The target is the molybdopterin synthase sulfur carrier subunit from unclassified Planctomycetota.

Target sequence: MRLTVTLDVLLFAGVRQAAGSDRISLDVPEPVTIGSLRGALAERLPKVADLIQVAMFAIGTEYADDDTVVPAGSTVACIPPVSGG

Starting binder: QDFVKIVEEQFEDFEKLVKGLKNYPSIKRMLRSEADDFILKIEKSEESDEEIMEEIEDFREDMAILVKIFLNQ

A model of the two together, with the target as the first chain:
């Protein structure tokens, strides 16, 4: 039996626009890392999977890389690139 | 009610905070887009003034999170 965690992800820019919502709830198998969360989000929003693959993620207000474990109850943000001109 | 003006003032306050950042033009464009989309949402809303003000505060809090993330780099 697989254990899952439900996480809310705060969305911005093109990812928010594609989702039609500021937030999305995902069920992610434990242990939850930013990497597995990125994958679950991309599966949920395939039209913007390219954006999600290059997006920055934050736990609270701190950037987190794909190897970072996401504690239960955390607030996570997905921020697509703000590429400079 | 002058909800649009409130959101515009929030954008201006946040934009000032990020002016010193290296990628400021791109960050400003993102903040402008978030505010424009939110303004369209509340302009079409049939909710009460109290509910719209709750949404404006929620929007402000979400933008504050985004700005803090940019400032933390």

All structures and binding outcomes described here are computed predictions, and none has been measured.

## Trial 1: p.Met30Asn

Met30, in the binder's second helix, rests against target Ile79 and Val82. With the shorter, polar asparagine in its place, predicted affinity falls, and the starting design remains the incumbent, the best so far.

Asn30 keeps Val82 and hydrogen-bonds to the backbone of target Pro80, but loses Ile79. Nearby, binder Arg29 and Ser33 gain contacts while Ser26 leaves Val82. These gains apparently cannot repay the lost hydrophobic packing.

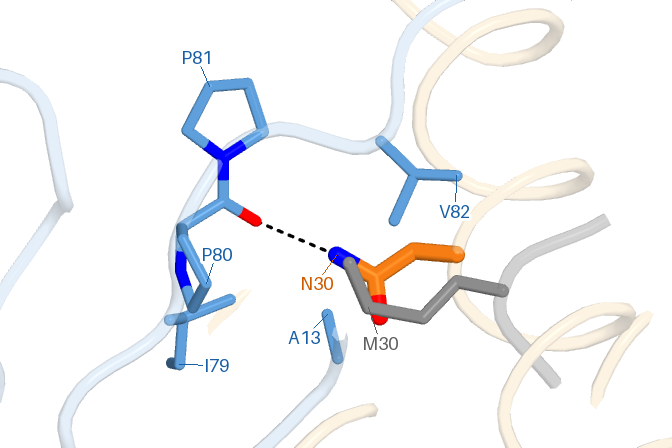
The p.Met30Asn edit, with the old side chain in gray, the new in orange, and target residues including Ile79, Pro80 and Val82 in blue. The close-ups each come from a single predicted structure, whose polar contacts are dashed; the text follows the consensus of the predictions, so the two can differ.

## Trial 2: p.Glu34His

Histidine replaces Glu34, a second-helix residue that lies against target Phe12, hydrogen-bonds to the Ala13 backbone and forms a salt bridge with Arg16. Computed binding goes down sharply, and the edit is dropped.

The variant cannot be placed reliably on the target, so its contacts are unknown. Histidine lacks the negative charge that complements Arg16, which is a plausible cause.

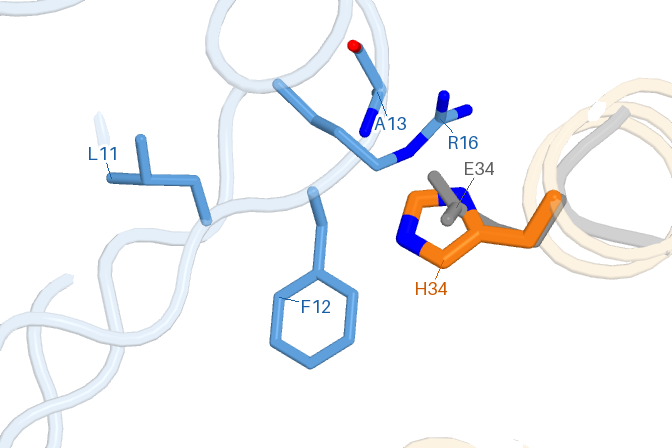
The p.His34 variant (p.Glu34His) laid onto the incumbent's pose, near target Phe12, Ala13 and Arg16.

## Trial 3: p.Lys44Ala

Lys44, further along the second helix, has no lasting contact with the target. Trimming it to alanine leaves predicted affinity about the same, and the incumbent stays. Ala44 finds no steady partner either, so this side chain probably matters little to the interface.

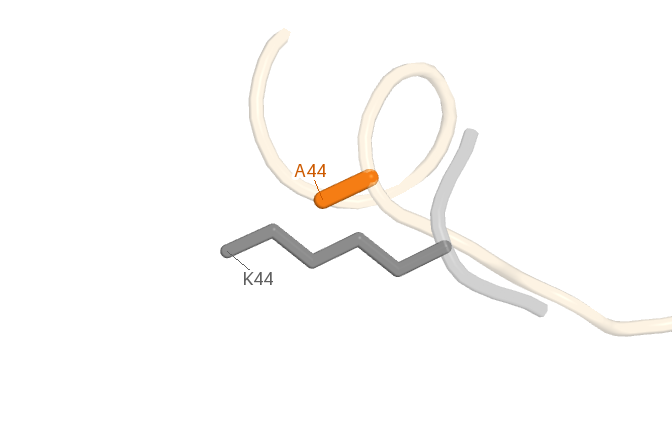
The p.Lys44Ala edit, with no target residue near enough to draw.

## Trial 4: p.Glu34Val

This edit puts a branched, nonpolar valine where binder Glu34 meets target Phe12, Ala13 and Arg16. Predicted affinity falls steeply, so glutamate is retained.

The binder adopts a different pose, in which Val34 only grazes target Tyr63 and Ile79. This suggests that the glutamate's polar bonds help set the binder's orientation.

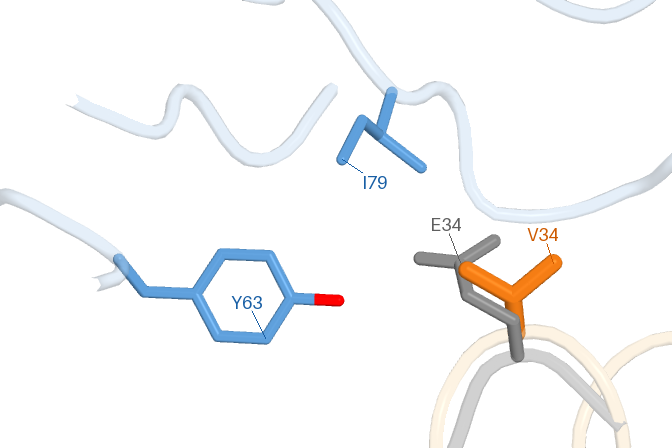
The p.Glu34Val edit near target Tyr63 and Ile79, with the old binder laid onto the new pose.

## Trial 5: p.Met30Gln

Binder Met30, which contacts target Ile79 and Val82, becomes glutamine, similar in length but polar. Computed binding goes down, and the incumbent stands.

Gln30 holds only Val82. Packing also disappears between binder Ser26, Asp37 and Phe70 and target Val82, Arg16 and Ile79, respectively. Since amides of both lengths do worse than methionine, polarity is a likelier problem than reach.

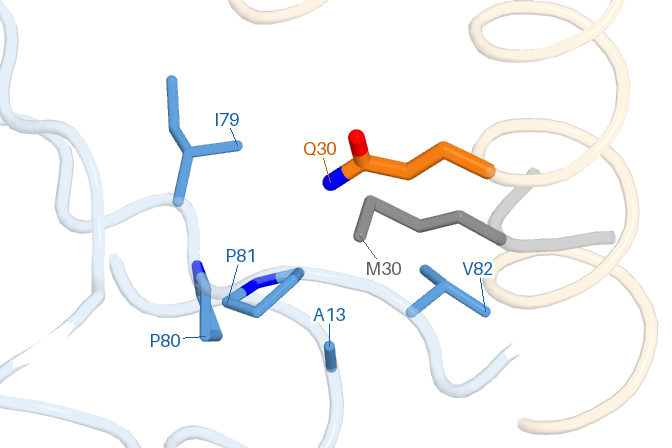
The p.Met30Gln edit beside target Ala13 and Ile79 through Val82.

## Trial 6: p.Leu66Val

In the binder's third helix, Leu66 sits against target Phe12 and Ile79. Shortening it to valine makes predicted affinity fall far, and leucine stays.

Val66 touches the same residues, so the contacts alone do not explain the loss. Valine may fill the space less well, and its branching next to the backbone is less favorable in a helix.

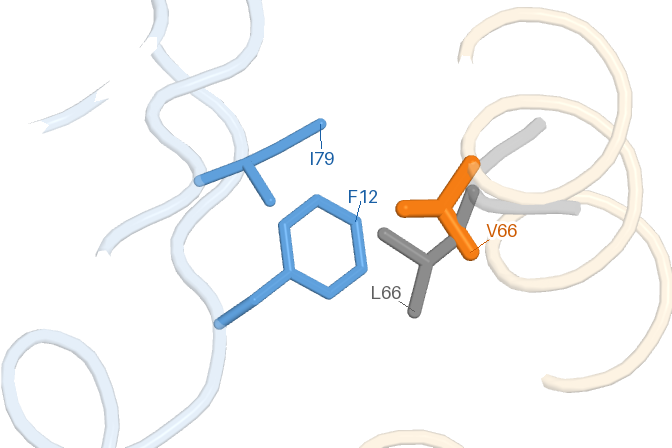
The p.Leu66Val edit with target Phe12 and Ile79.

## Trial 7: p.Glu34Ala

Alanine removes most of the binder side chain that engages target Phe12, Ala13 and Arg16. Computed binding goes down heavily, and the edit is discarded.

No dependable pose emerges. Alanine is small and suits helices, so crowding and helix strain are unlikely explanations. The missing carboxylate is what this variant shares with the histidine and valine variants.

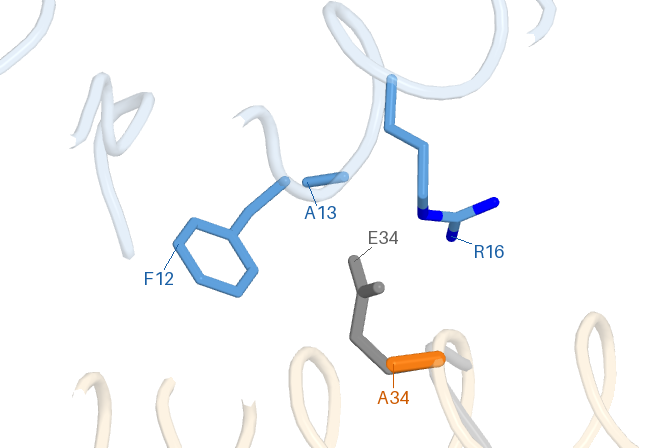
The p.Glu34Ala variant laid onto the incumbent's pose, with target Phe12, Ala13 and Arg16.

## Trial 8: p.Ile27Val

Second-helix Ile27, which just brushes target Val82, becomes one carbon smaller. Predicted affinity is essentially unchanged, and the edit is not kept. Val27 has no persistent target contact, suggesting that the original touch contributes little.

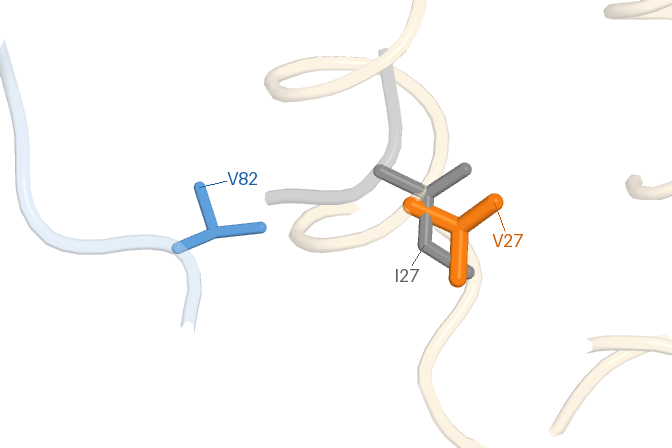
The p.Ile27Val edit near target Val82.

## Trial 9: p.Asp62Glu

Asp62, in the third helix, leans on target Leu10 and forms a salt bridge with Arg23, while lying close to the target's negatively charged Asp22. When it is lengthened to glutamate, computed binding goes down, leaving the incumbent in place.

Glu62 retains these interactions and now also presses against Asp22. Closer contact between like charges probably adds repulsion.

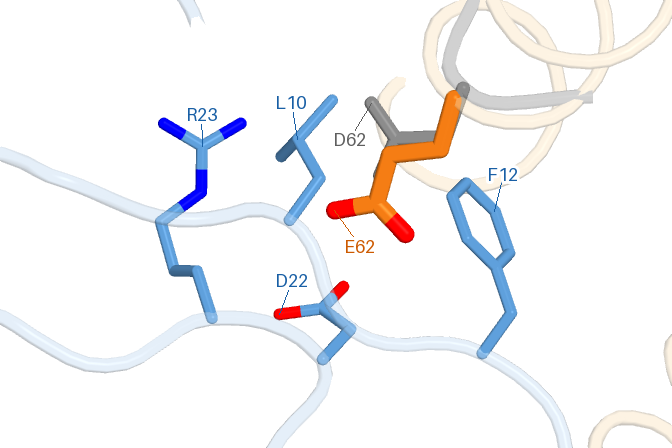
The p.Asp62Glu edit among target Leu10, Phe12, Asp22 and Arg23.

## Trial 10: p.Asn72Tyr

At the end of the third helix, Asn72 hydrogen-bonds to the backbone and side chain of target Thr61. Tyrosine takes its place, and predicted affinity falls. The incumbent keeps asparagine.

Tyr72 makes no stable contact with the target. Its large ring presumably cannot reproduce the bonding geometry of the compact amide.

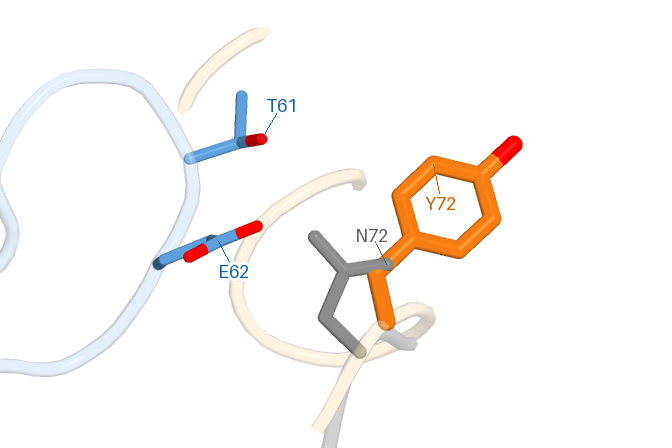
The p.Asn72Tyr edit beside target Thr61 and Glu62.

## Trial 11: p.Asp62Asn

Asparagine preserves the size of binder Asp62 but removes its charge, next to target Leu10, Asp22 and Arg23. Computed binding goes up, and this variant becomes the incumbent.

Asn62 gives up the salt bridge and the Leu10 packing, and hydrogen-bonds to Asp22 and Arg23. A neutral amide can both donate and accept hydrogen bonds, so it likely suits these oppositely charged neighbors better than an acid, which attracts one and repels the other.

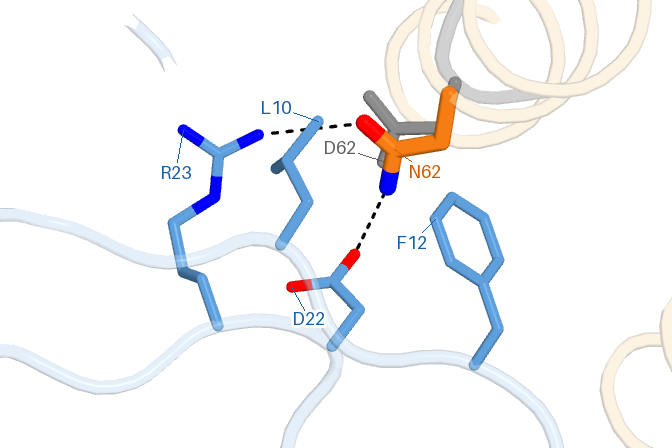
The p.Asp62Asn edit with target Leu10, Phe12, Asp22 and Arg23.

## Trial 12: p.Lys68Asn

Third-helix Lys68, lying against target Thr61, changes to asparagine. Computed binding holds roughly level, so the incumbent stays. Asn68 still meets Thr61, a contact that seems to need neither lysine's length nor its charge.

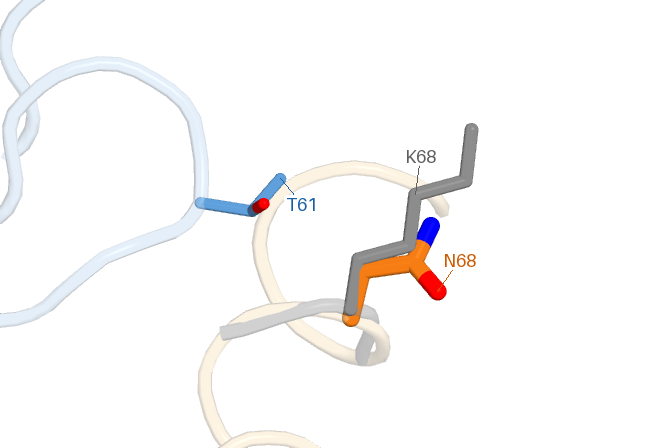
The p.Lys68Asn edit next to target Thr61.

## Trial 13: p.Leu66Gly

Glycine removes the side chain that binder Leu66 sets against target Phe12 and Ile79. There is a large fall in predicted affinity, and the edit is rejected.

Gly66 scarcely reaches Phe12. Binder Met30 loses Ile79 and binder Met63 loses Phe12, although Asn62 picks up target Leu10. Leucine appears to support the surrounding hydrophobic packing, and glycine may also loosen the helix.

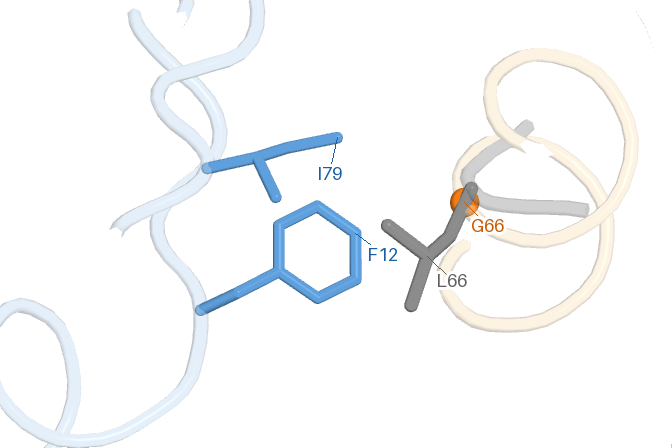
The p.Leu66Gly edit near target Phe12 and Ile79.

## Trial 14: p.Asp37Leu

Asp37, in the second helix, lies along target Arg16, forms a salt bridge with it and hydrogen-bonds to Gln17. With nonpolar leucine here, computed binding goes down by a wide margin, and aspartate stays.

Leu37 merely rests against Gln17, and binder Asn62 loses its hydrogen bond to target Arg23. Together with the Glu34 edits, this suggests that Arg16 is best served by both acidic partners.

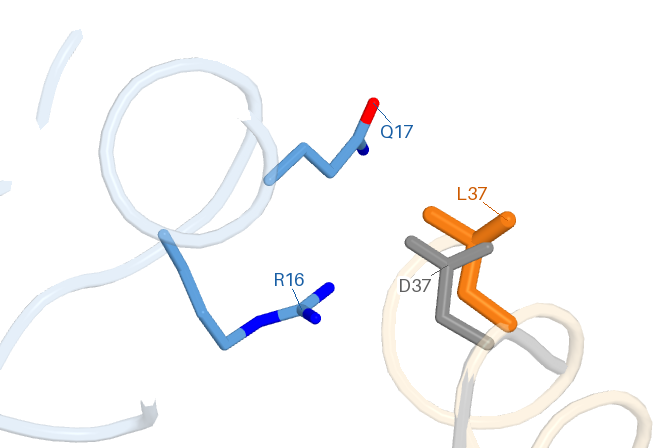
The p.Asp37Leu edit with target Arg16 and Gln17.

## Trial 15: p.Ser33Gln

Second-helix Ser33, in glancing contact with target Arg16, is extended to glutamine. Predicted affinity hardly moves, and the incumbent is retained. Gln33 only skims Arg16 and Gln17, so its extra reach apparently adds nothing firm.

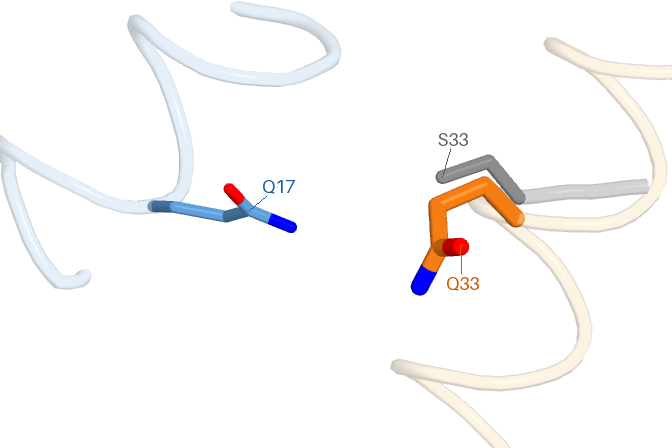
The p.Ser33Gln edit near target Gln17.

## Trial 16: p.Leu66Tyr

Tyrosine puts an aromatic ring and a hydroxyl where binder Leu66 meets target Phe12 and Ile79. Computed binding goes down greatly, and the edit is set aside.

Tyr66 keeps both partners, but binder Met30 no longer packs against Ile79, nor binder Asp37 against target Arg16. The larger side chain may disturb the fit of its neighbors.

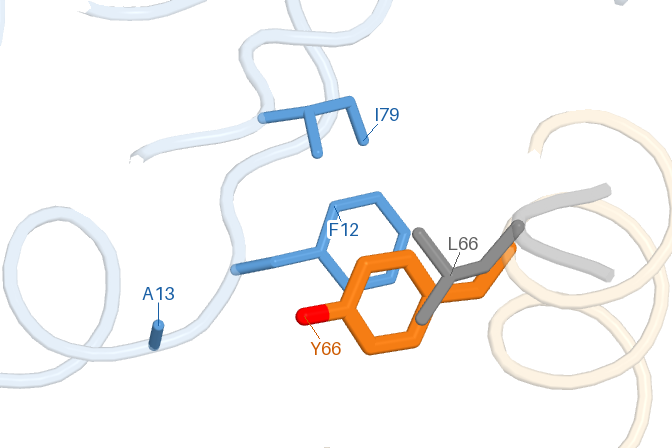
The p.Leu66Tyr edit among target Phe12, Ala13 and Ile79.

## Trial 17: p.Met30Phe

Binder Met30, against target Ile79 and Val82, becomes the more rigid, aromatic phenylalanine. Predicted affinity rises, and the new incumbent carries p.Met30Phe/p.Asp62Asn.

Phe30 keeps Val82 and trades Ile79 for target Phe12 and Ala13. Its broad nonpolar ring probably bridges these two target loops well, consistent with the poorer results for polar amides here.

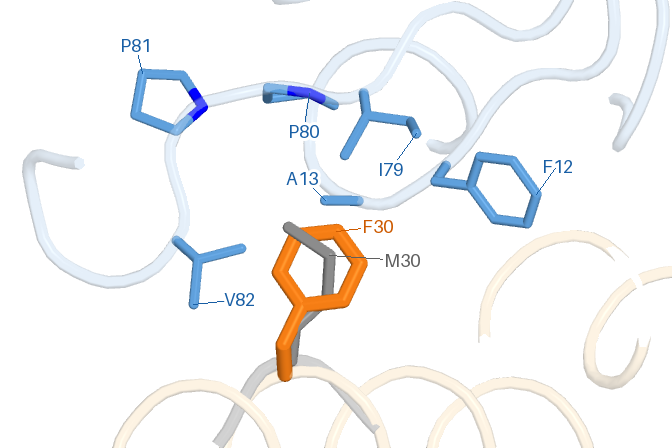
The p.Met30Phe edit with target Phe12, Ala13 and Ile79 through Val82.

## Trial 18: p.Leu66Gln

Binder Leu66, the partner of target Phe12 and Ile79, changes to glutamine, comparable in size but polar. Predicted affinity falls sharply, and the incumbent holds.

The variant's placement is too uncertain to assign contacts. A likely cost is burying an amide against side chains that offer it no hydrogen bonds.

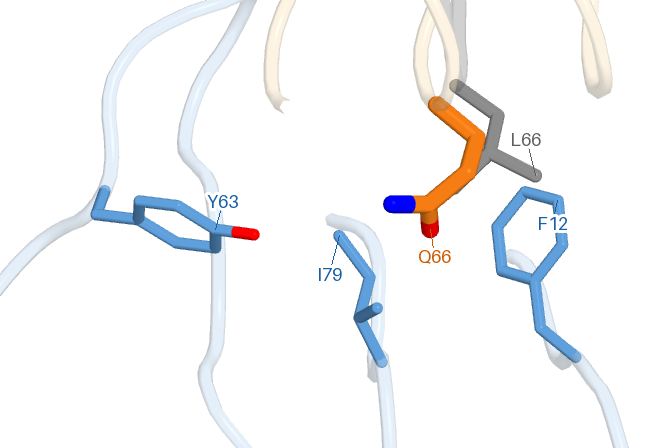
The p.Leu66Gln edit with target Phe12, Tyr63 and Ile79.

## Trial 19: p.Gln1Pro

Proline replaces Gln1, at the binder's amino terminus, which has no regular contact with the target. Computed binding is about the same, and the edit is not carried forward. Pro1 is likewise unengaged, which probably explains the indifference.

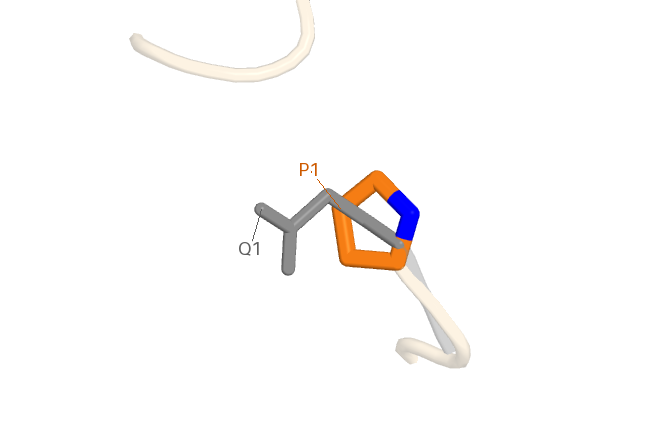
The p.Gln1Pro edit, with no target residue close enough to show.

## The overall best design

The best design carries p.Met30Phe/p.Asp62Asn. Its predicted affinity is far above that of the starting binder, and its interface is modelled with confidence.

Final binder: QDFVKIVEEQFEDFEKLVKGLKNYPSIKRFLRSEADDFILKIEKSEESDEEIMEEIEDFRENMAILVKIFLNQ

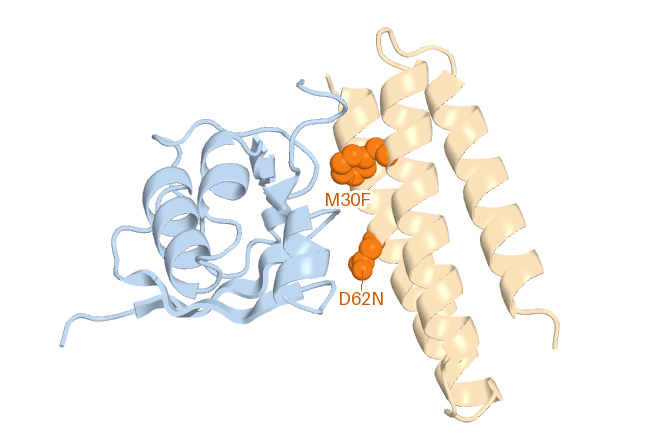
The whole final complex, with the target in pale blue, the binder in pale orange and the side chains changed by p.Met30Phe/p.Asp62Asn as orange spheres.

## What this target wants from a binder

The predictions favor a closely fitted hydrophobic center over target Phe12, Ile79 and Val82. At binder position 30, phenylalanine does best among the residues tried, and polar amides do worst. Position 66 favors leucine, with smaller, bulkier and polar replacements all doing far worse. Binder Met63, Ile65, Ile69 and Phe70 add nonpolar packing in the model, though their preferences are untested.

Around this center, the favored polar residues match their local partners: binder Glu34 and Asp37 for target Arg16, neutral Asn62 for the mixed charges of target Asp22 and Arg23, and Asn72 for target Thr61. Binder positions 1, 27, 33, 44 and 68 each tolerate the one edit tried, without clear gain.

To preserve predicted affinity, avoid removing the acids at 34 and 37, placing a negative charge beside target Asp22, or swapping the amide at 72 for a bulky ring. Keep position 30 large and nonpolar, and keep leucine at 66.